# Reading a nanobody interface with DNA ligase, edit by edit

The target is DNA ligase (ATP) from Hyphomicrobiales, possibly a single domain of it.

Target sequence: MQSEAFFIVGYEMSSVFSAGFGLLVLGAYRGADLVHVGSVGTGFKEAEAVRLRKMLDKLRWKRKQPPLPYSGGADVVWVEPTLIAEIEFRAWTADGKLRHPSYKGLRERQDNADVFRLD

Starting nanobody, numbered sequentially rather than by an antibody scheme: EVQLVESGGGLVKPGGSLRLSCAASGFTDEILIMAWFRQAPGKEREFVSAIFSNGDASYVDSVKGRFTISRDNAKNSLYLQMNSLRAEDTAVYYCAAETLAEEIYSLKDYWGQGTLVTVSS

Modelled complex:
Amino acid sequence: MQSEAFFIVGYEMSSVFSAGFGLLVLGAYRGADLVHVGSVGTGFKEAEAVRLRKMLDKLRWKRKQPPLPYSGGADVVWVEPTLIAEIEFRAWTADGKLRHPSYKGLRERQDNADVFRLD
Amino acid sequence: EVQLVESGGGLVKPGGSLRLSCAASGFTDEILIMAWFRQAPGKEREFVSAIFSNGDASYVDSVKGRFTISRDNAKNSLYLQMNSLRAEDTAVYYCAAETLAEEIYSLKDYWGQGTLVTVSS
Repeated sequence: MQSEAFFIVGYEMSSVFSAGFGLLVLGAYRGADLVHVGSVGTGFKEAEAVRLRKMLDKLRWKRKQPPLPYSGGADVVWVEPTLIAEIEFRAWTADGKLRHPSYKGLRERQDNADVFRLD
Repeated sequence: EVQLVESGGGLVKPGGSLRLSCAASGFTDEILIMAWFRQAPGKEREFVSAIFSNGDASYVDSVKGRFTISRDNAKNSLYLQMNSLRAEDTAVYYCAAETLAEEIYSLKDYWGQGTLVTVSS
């Protein structure tokens, strides 16, 4: 029932949709620190997911350490936190994660004033 | 126990139609994607079609316009309507599902046993 914008910080591969991804990994800043707020695997149109995958592959994170602390499993391809996703979700969990997030679209090149912050 | 059970395969003449079904049961995690793959004798398994939880669908080029994937959420079933069948569509067709264990952000894949489709005069 809530909608907020978050940075895309990575994606997880899908074995059944190799041209796209299985999940987008989402981040928000707390001060200067980027924090994992959830991962979204629903709400994508096929053509948009394929196009988004191509964009993300051009934004590969260059450092060995991930851009945020991450305790999730599986192989994540990390990216520079520049693309902003609109996410609809039910609530925040007690752990500070998005409950039942759904992807609604990619923000155009707009200022970052509307991107959700944890502080 | 998680299960994917395919049905509807059989022998059909070129130009004919078949409707494949896949019954999904025992899933406790959200199913993100359901898909059909196929494997012809002597070949690697290939992607045929996928359907996302929002109903959006993807197809390999060779089946576009002939095959239609659909999902019935009430029955927890996946379907593949195959029209204008050709000899090269002969294969074992597999149902697949990919789930998200949301608490640990882990993807897991499940596969059925397959159903044989033979397109022959």

All structures and binding outcomes here are computational estimates, and none has been measured.

## Design 1: D56S, S58F and I104Y

In the binder's CDR2 loop, D56 and S58 both hydrogen-bond to target E46, while I104 in CDR3 pairs backbones with target G73. What happens when all three change?

Result: The design ranks about level with the start, which is retained. S56 bonds to the backbone of target F44, F58 rests against target F17 and V50, and Y104 only grazes the target's G73 loop. Gains and losses may cancel.

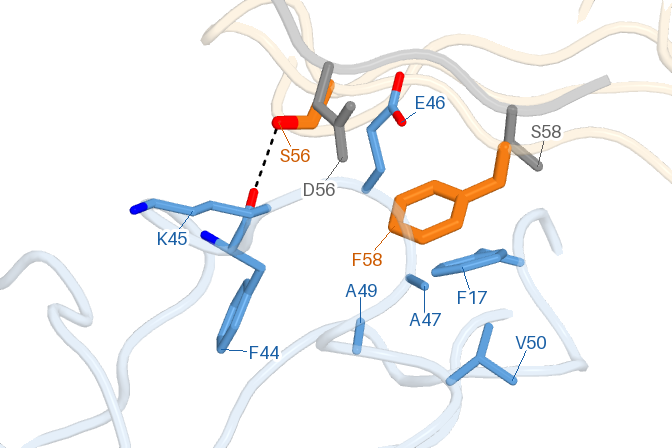
D56S and S58F near target F17, F44, E46 and V50, with old side chains gray, new ones orange and target residues blue. The close-ups each come from a single predicted structure, whose polar contacts are dashed; only those that persist from model to model count as bonds in the text.

## Design 2: S53G

Binder S53, in CDR2, just brushes target T42. Does removing its side chain matter?

Result: Predicted binding is essentially unchanged, and the edit is dropped. G53 has no consistent target contact, suggesting that the serine's light touch contributes little.

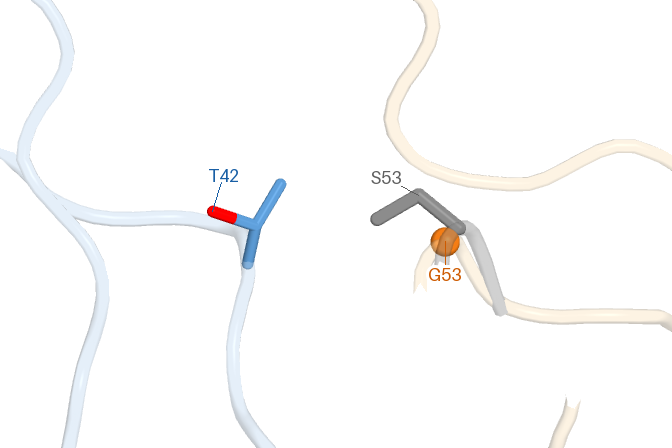
S53G beside target T42.

## Design 3: D109S

Binder D109, in CDR3, hydrogen-bonds to target S15. How does a smaller, uncharged serine compare?

Result: It outperforms the start in silico and becomes the best design so far. S109 only skims target S15, so the contacts do not explain the gain. One possibility is that stripping water from the aspartate costs more than its hydrogen bond repays.

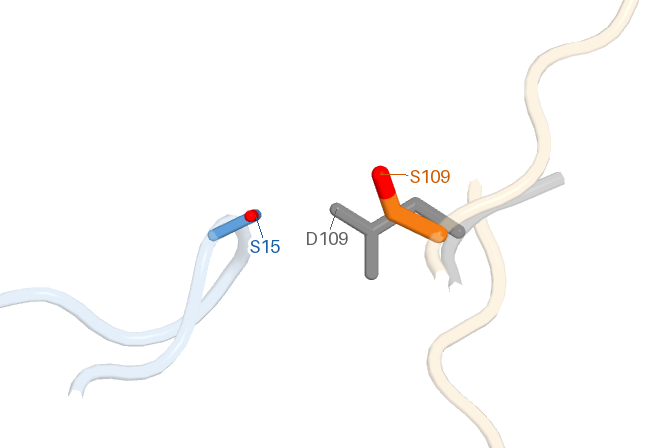
D109S beside target S15.

## Design 4: S58F

Binder S58 touches and hydrogen-bonds to E46, on a target helix. What does phenylalanine do here without its companion edits from design 1?

Result: It scores far below the best design so far. The ring meets target F17 and E46 but cannot make serine's hydrogen bond, although binder E102 gains one to target H100. Since design 1 tolerates F58, its cost probably depends on its surroundings, perhaps the residue at binder position 56.

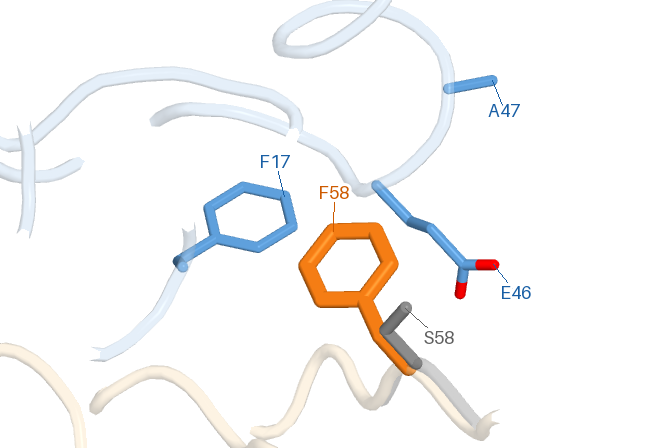
S58F with target F17, E46 and A47.

## Design 5: L107H

Binder L107, in CDR3, lies against the target's strand residues E12, G22 and L23. How does histidine fare in its place?

Result: The edit is predicted to weaken binding greatly. No reliable bound arrangement emerges, so new contacts cannot be read. A rigid, polar ring may suit this spot poorly compared with a branched hydrocarbon.

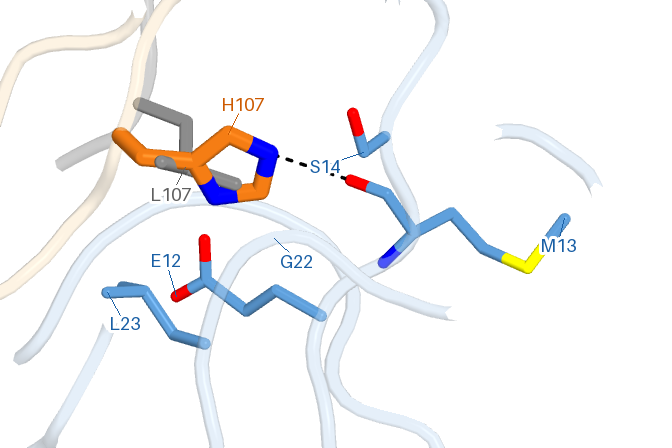
L107H with target E12, G22 and L23.

## Design 6: L32H, S53H and E102H

Binder L32, in CDR1, leans on target G41. Binder S53 grazes target T42, and binder E102 grazes target L98, H100 and P101. What do three histidines bring?

Result: The design ranks lower than the best design so far. H32 still meets target G41, while H53 and H102 find no lasting partner. The small contact changes do not reveal which edit is responsible.

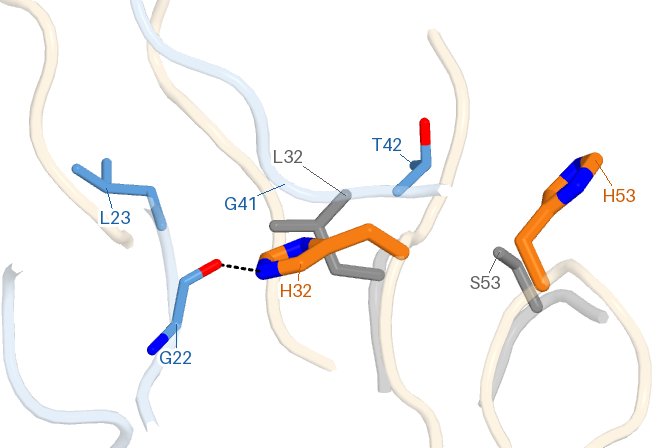
L32H and S53H near target G22, L23, G41 and T42.

## Design 7: S58R

Binder S58 offers a neutral hydroxyl to the negatively charged target E46. What if a positively charged arginine replaces it?

Result: The design underperforms in silico. R58 forms a salt bridge with target E46 and touches target F17. Contacts appear elsewhere too, but binder F52, N54 and D56 lose contacts with target E46, F44 and K45, respectively. Accommodating the long side chain may cost CDR2 more than the salt bridge returns.

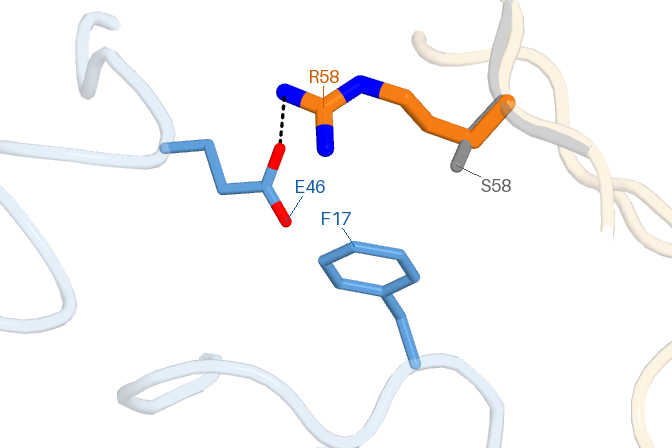
S58R near target F17 and E46, with the old binder laid onto the new pose.

## Design 8: E98Y

Binder E98, in CDR3, hydrogen-bonds to target S14 and the backbone of S15, and lies against S14 and V16. How does tyrosine serve this target loop?

Result: It ranks far lower, and the complex cannot be modelled with confidence. A carboxylate can accept hydrogen bonds through both oxygens, an arrangement that a single hydroxyl on a bulky ring probably cannot reproduce.

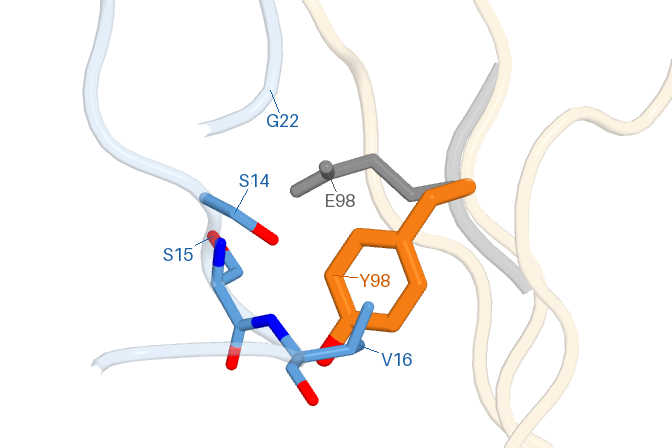
E98Y near target S14, S15 and V16, with the variant laid onto the earlier design's pose.

## Design 9: L107Y

Binder L107 covers target E12, G22 and L23. What is the effect of tyrosine's broader surface?

Result: The design scores far below the best design so far, with no trustworthy placement on the target. Taken with histidine, this suggests that the site has little room for aromatic rings.

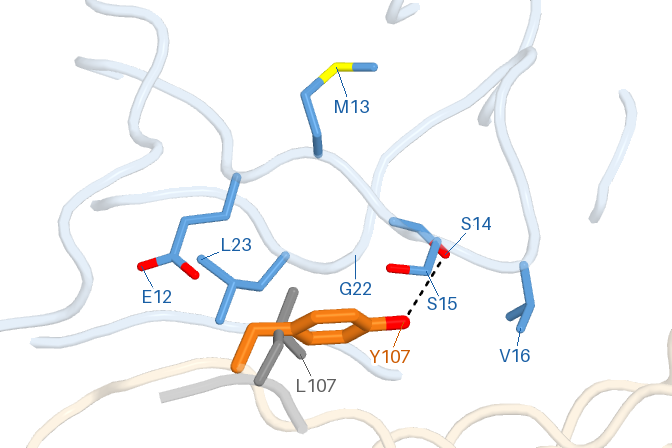
L107Y with target E12, S14, G22 and L23.

## Design 10: E102S

Binder E102 sits at the edge of target L98, H100 and P101. Does shortening it and removing its charge make a difference?

Result: The two designs score about the same, so E102 stays. S102 makes no persistent contact, and the glutamate appears dispensable.

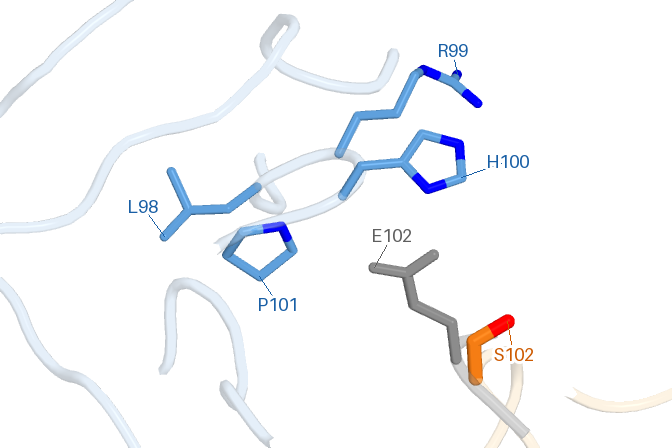
E102S near target L98, H100 and P101.

## Design 11: S58Y

Binder S58 bonds to target E46, and tyrosine also carries a hydroxyl. How does that exchange go?

Result: It is predicted to weaken binding sharply. Y58 contacts target F17 and E46 without the hydrogen bond, much as phenylalanine does in design 4. With the rest of CDR2 unchanged, a large ring seems to fit badly.

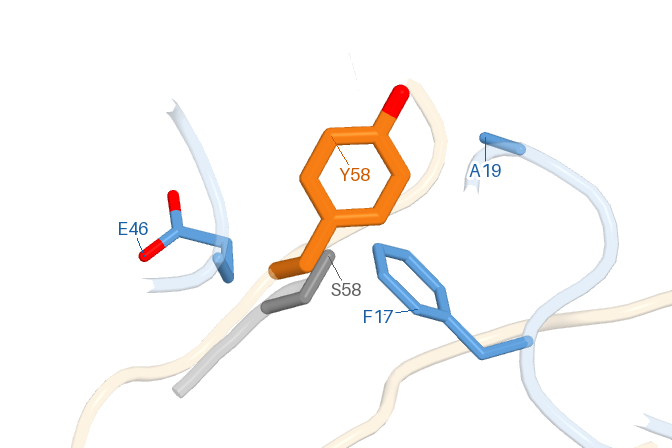
S58Y with target F17, A19 and E46.

## Design 12: N54S, E103K and L107V

Binder N54 bonds to the backbone of target F44, binder E103 has no regular partner, and binder L107 rests on target E12, G22 and L23. What comes of two smaller side chains and a charge reversal?

Result: This design scores above design 3, and all three edits are carried forward. V107 keeps leucine's partners and adds a hydrogen bond from its backbone to target E12. S54 only brushes target F44, and K103 stays unengaged.

Binder S106 and S109 gain hydrogen bonds to target E12 and S15, respectively, while binder E98, L100 and Y105 give up some contact. Valine may let CDR3 settle closer to target E12, but no edit can be credited alone.

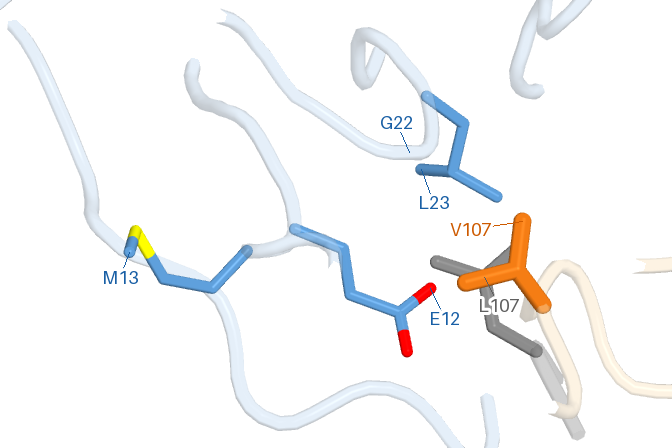
L107V with target E12, M13, G22 and L23.

## Design 13: S58A

Binder S58 still hydrogen-bonds to target E46. What happens when alanine removes just the hydroxyl?

Result: The edit is predicted to strengthen binding and joins the best design so far. A58 nestles against target F17 and E46, and binder framework residue F47 now reaches F17 as binder I33 leaves it. Binder E98 regains its bond to the backbone of target S15, though binder D56 sits near the like charge of target E46. A methyl group probably offers F17 a nonpolar neighbour without crowding it.

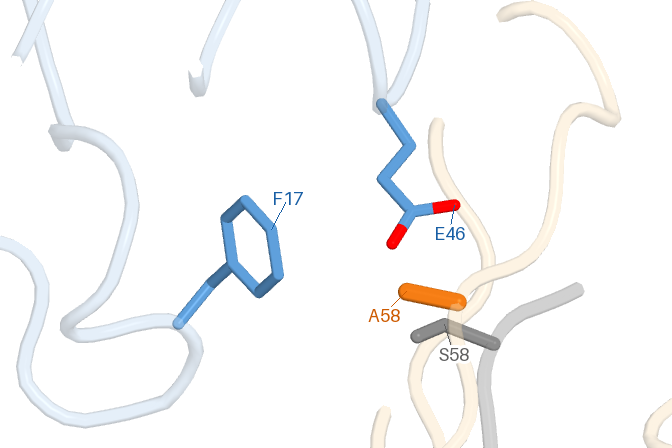
S58A with target F17 and E46.

## Design 14: D56E

Binder D56 touches target K45 and bonds to the backbone of target E46, close to that residue's negative charge. What does one extra methylene do?

Result: The design ranks far lower than the best design so far. E56 keeps the backbone bond and the nearby like charge, and now presses against target E46. Binder F47 and A58 lose target F17 as I33 regains it, and binder S54 loses the bond it makes to target F44 in design 13. The longer acid may push CDR2 out of position.

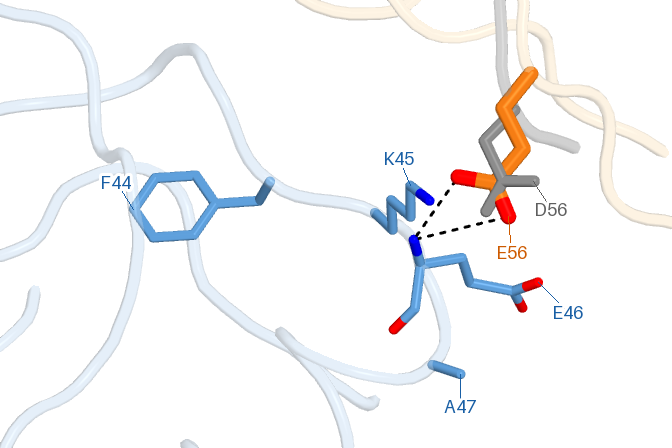
D56E with target F44, K45 and E46.

## Design 15: F52I, S54R and L100K

Binder F52 contacts target F17 and E46, S54 bonds to the backbone of target F44, and L100 touches target L23 in the best design so far. How do an isoleucine and two positive charges compare?

Result: Together they underperform in silico. I52 keeps phenylalanine's partners and adds target K45, while K100 retains target L23 and bonds to the backbone of target S39. However, R54 has no stable contact, and binder F47 leaves target F17. Those losses may outweigh the gains, though the edits cannot be separated.

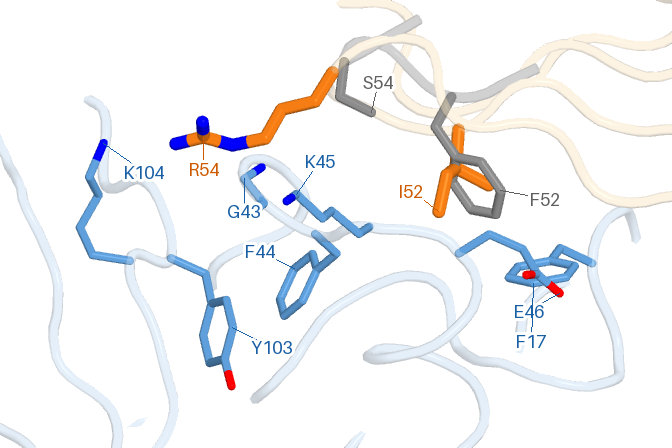
F52I and S54R near target F17, F44, K45 and E46.

## Design 16: A96S

Binder A96, at the base of CDR3, lightly touches target V16. What follows from adding a hydroxyl?

Result: The design scores far below the best design so far. S96 touches V16 just as lightly, so the local contacts do not explain the drop. Farther away, despite some gains, binder F47 and A58 lose target F17, and binder I104 loses its backbone pairing with target G73. A polar group here may disturb how the loops sit.

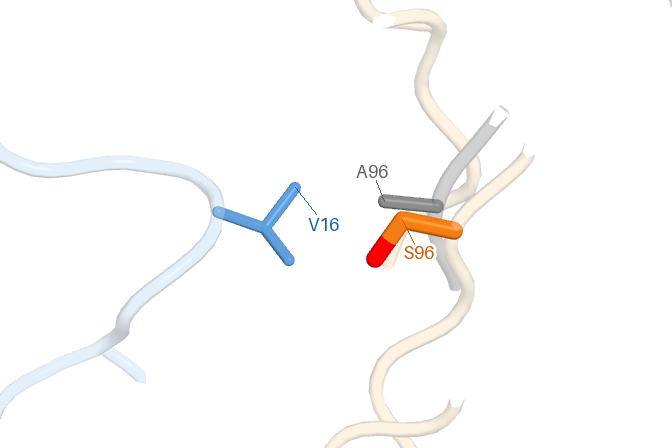
A96S beside target V16.

## Design 17: A35W, A96Y and Y105N

Binder A35 and A96 both graze target V16. Binder Y105 lies against target H36 and K97 and bonds through its backbone to target Y70. What if two rings are added and another removed?

Result: The combination underperforms badly in silico and yields no dependable model of the complex. Crowding around V16 and loss of the tyrosine's packing are both plausible causes.

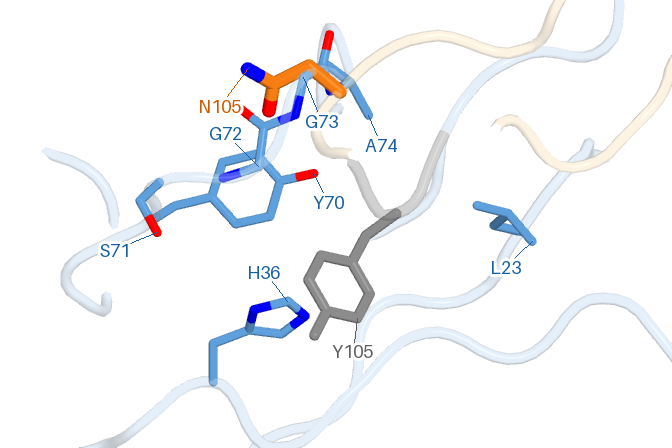
Y105N near target H36, Y70 and G73, with the variant laid onto the earlier design's pose.

## Design 18: L100F

Binder L100 makes a hydrophobic contact with target L23. How does the larger phenylalanine do?

Result: It ranks about level, so leucine stays. F100 also meets target L23, while binder Y105 gains a backbone bond with target G73 and binder S106 loses touch with target A74. Either nonpolar side chain seems adequate.

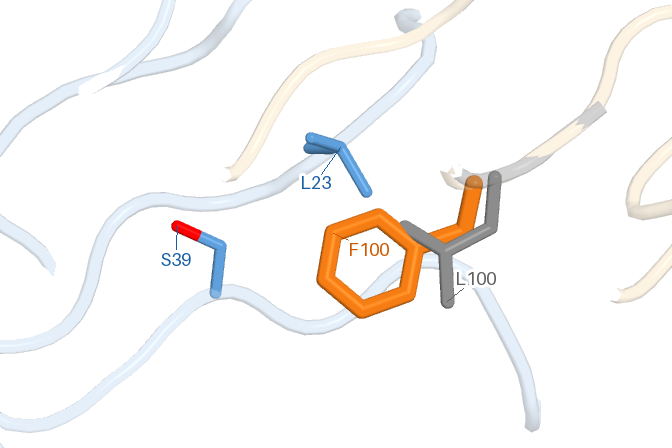
L100F with target L23 and S39.

## The final design and what this target wants

Design 13 is the best overall and ranks far higher than the start. It carries N54S, S58A, E103K, L107V and D109S.

Final sequence: EVQLVESGGGLVKPGGSLRLSCAASGFTDEILIMAWFRQAPGKEREFVSAIFSSGDAAYVDSVKGRFTISRDNAKNSLYLQMNSLRAEDTAVYYCAAETLAEKIYSVKSYWGQGTLVTVSS

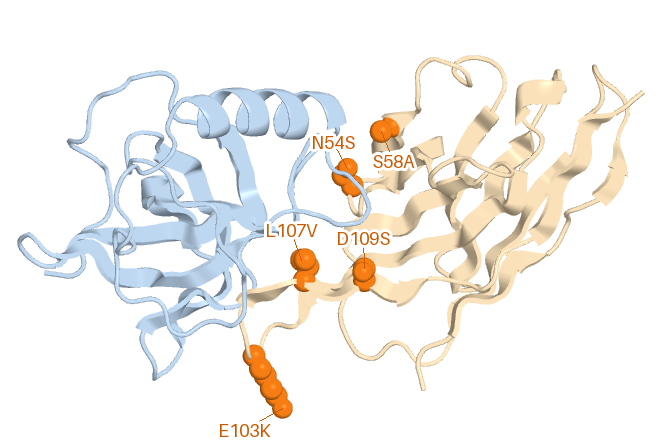
The whole final complex, with the target pale blue, the binder pale orange and side chains that differ from the start as orange spheres.

The predictions favor nonpolar cover for target V16 and F17. Binder I33 and F37 meet V16, while F47, F52 and A58 gather around F17. Alanine does best among the residues tried at binder position 58, even without a hydrogen bond. Nearby, short polar side chains at binder positions 54 and 56 engage the backbone of target F44 and E46.

In CDR3, the predictions favor glutamate at 98 for target S14 and S15, alanine at 96, and serine over aspartate at 109. Position 107 suits a branched aliphatic side chain against target E12, G22 and L23, and position 100 accepts leucine or phenylalanine. Binder I104, Y105 and S106 extend the modelled interface, though none is tested alone. Binder positions 53 and 102 tolerate smaller residues.

The edits to avoid, by these predictions, are rings at binder position 107, tyrosine at 98, a longer acid at 56, a hydroxyl at 96, and bulk added at 58 on its own. On this surface, fit appears to matter more than an extra contact or salt bridge.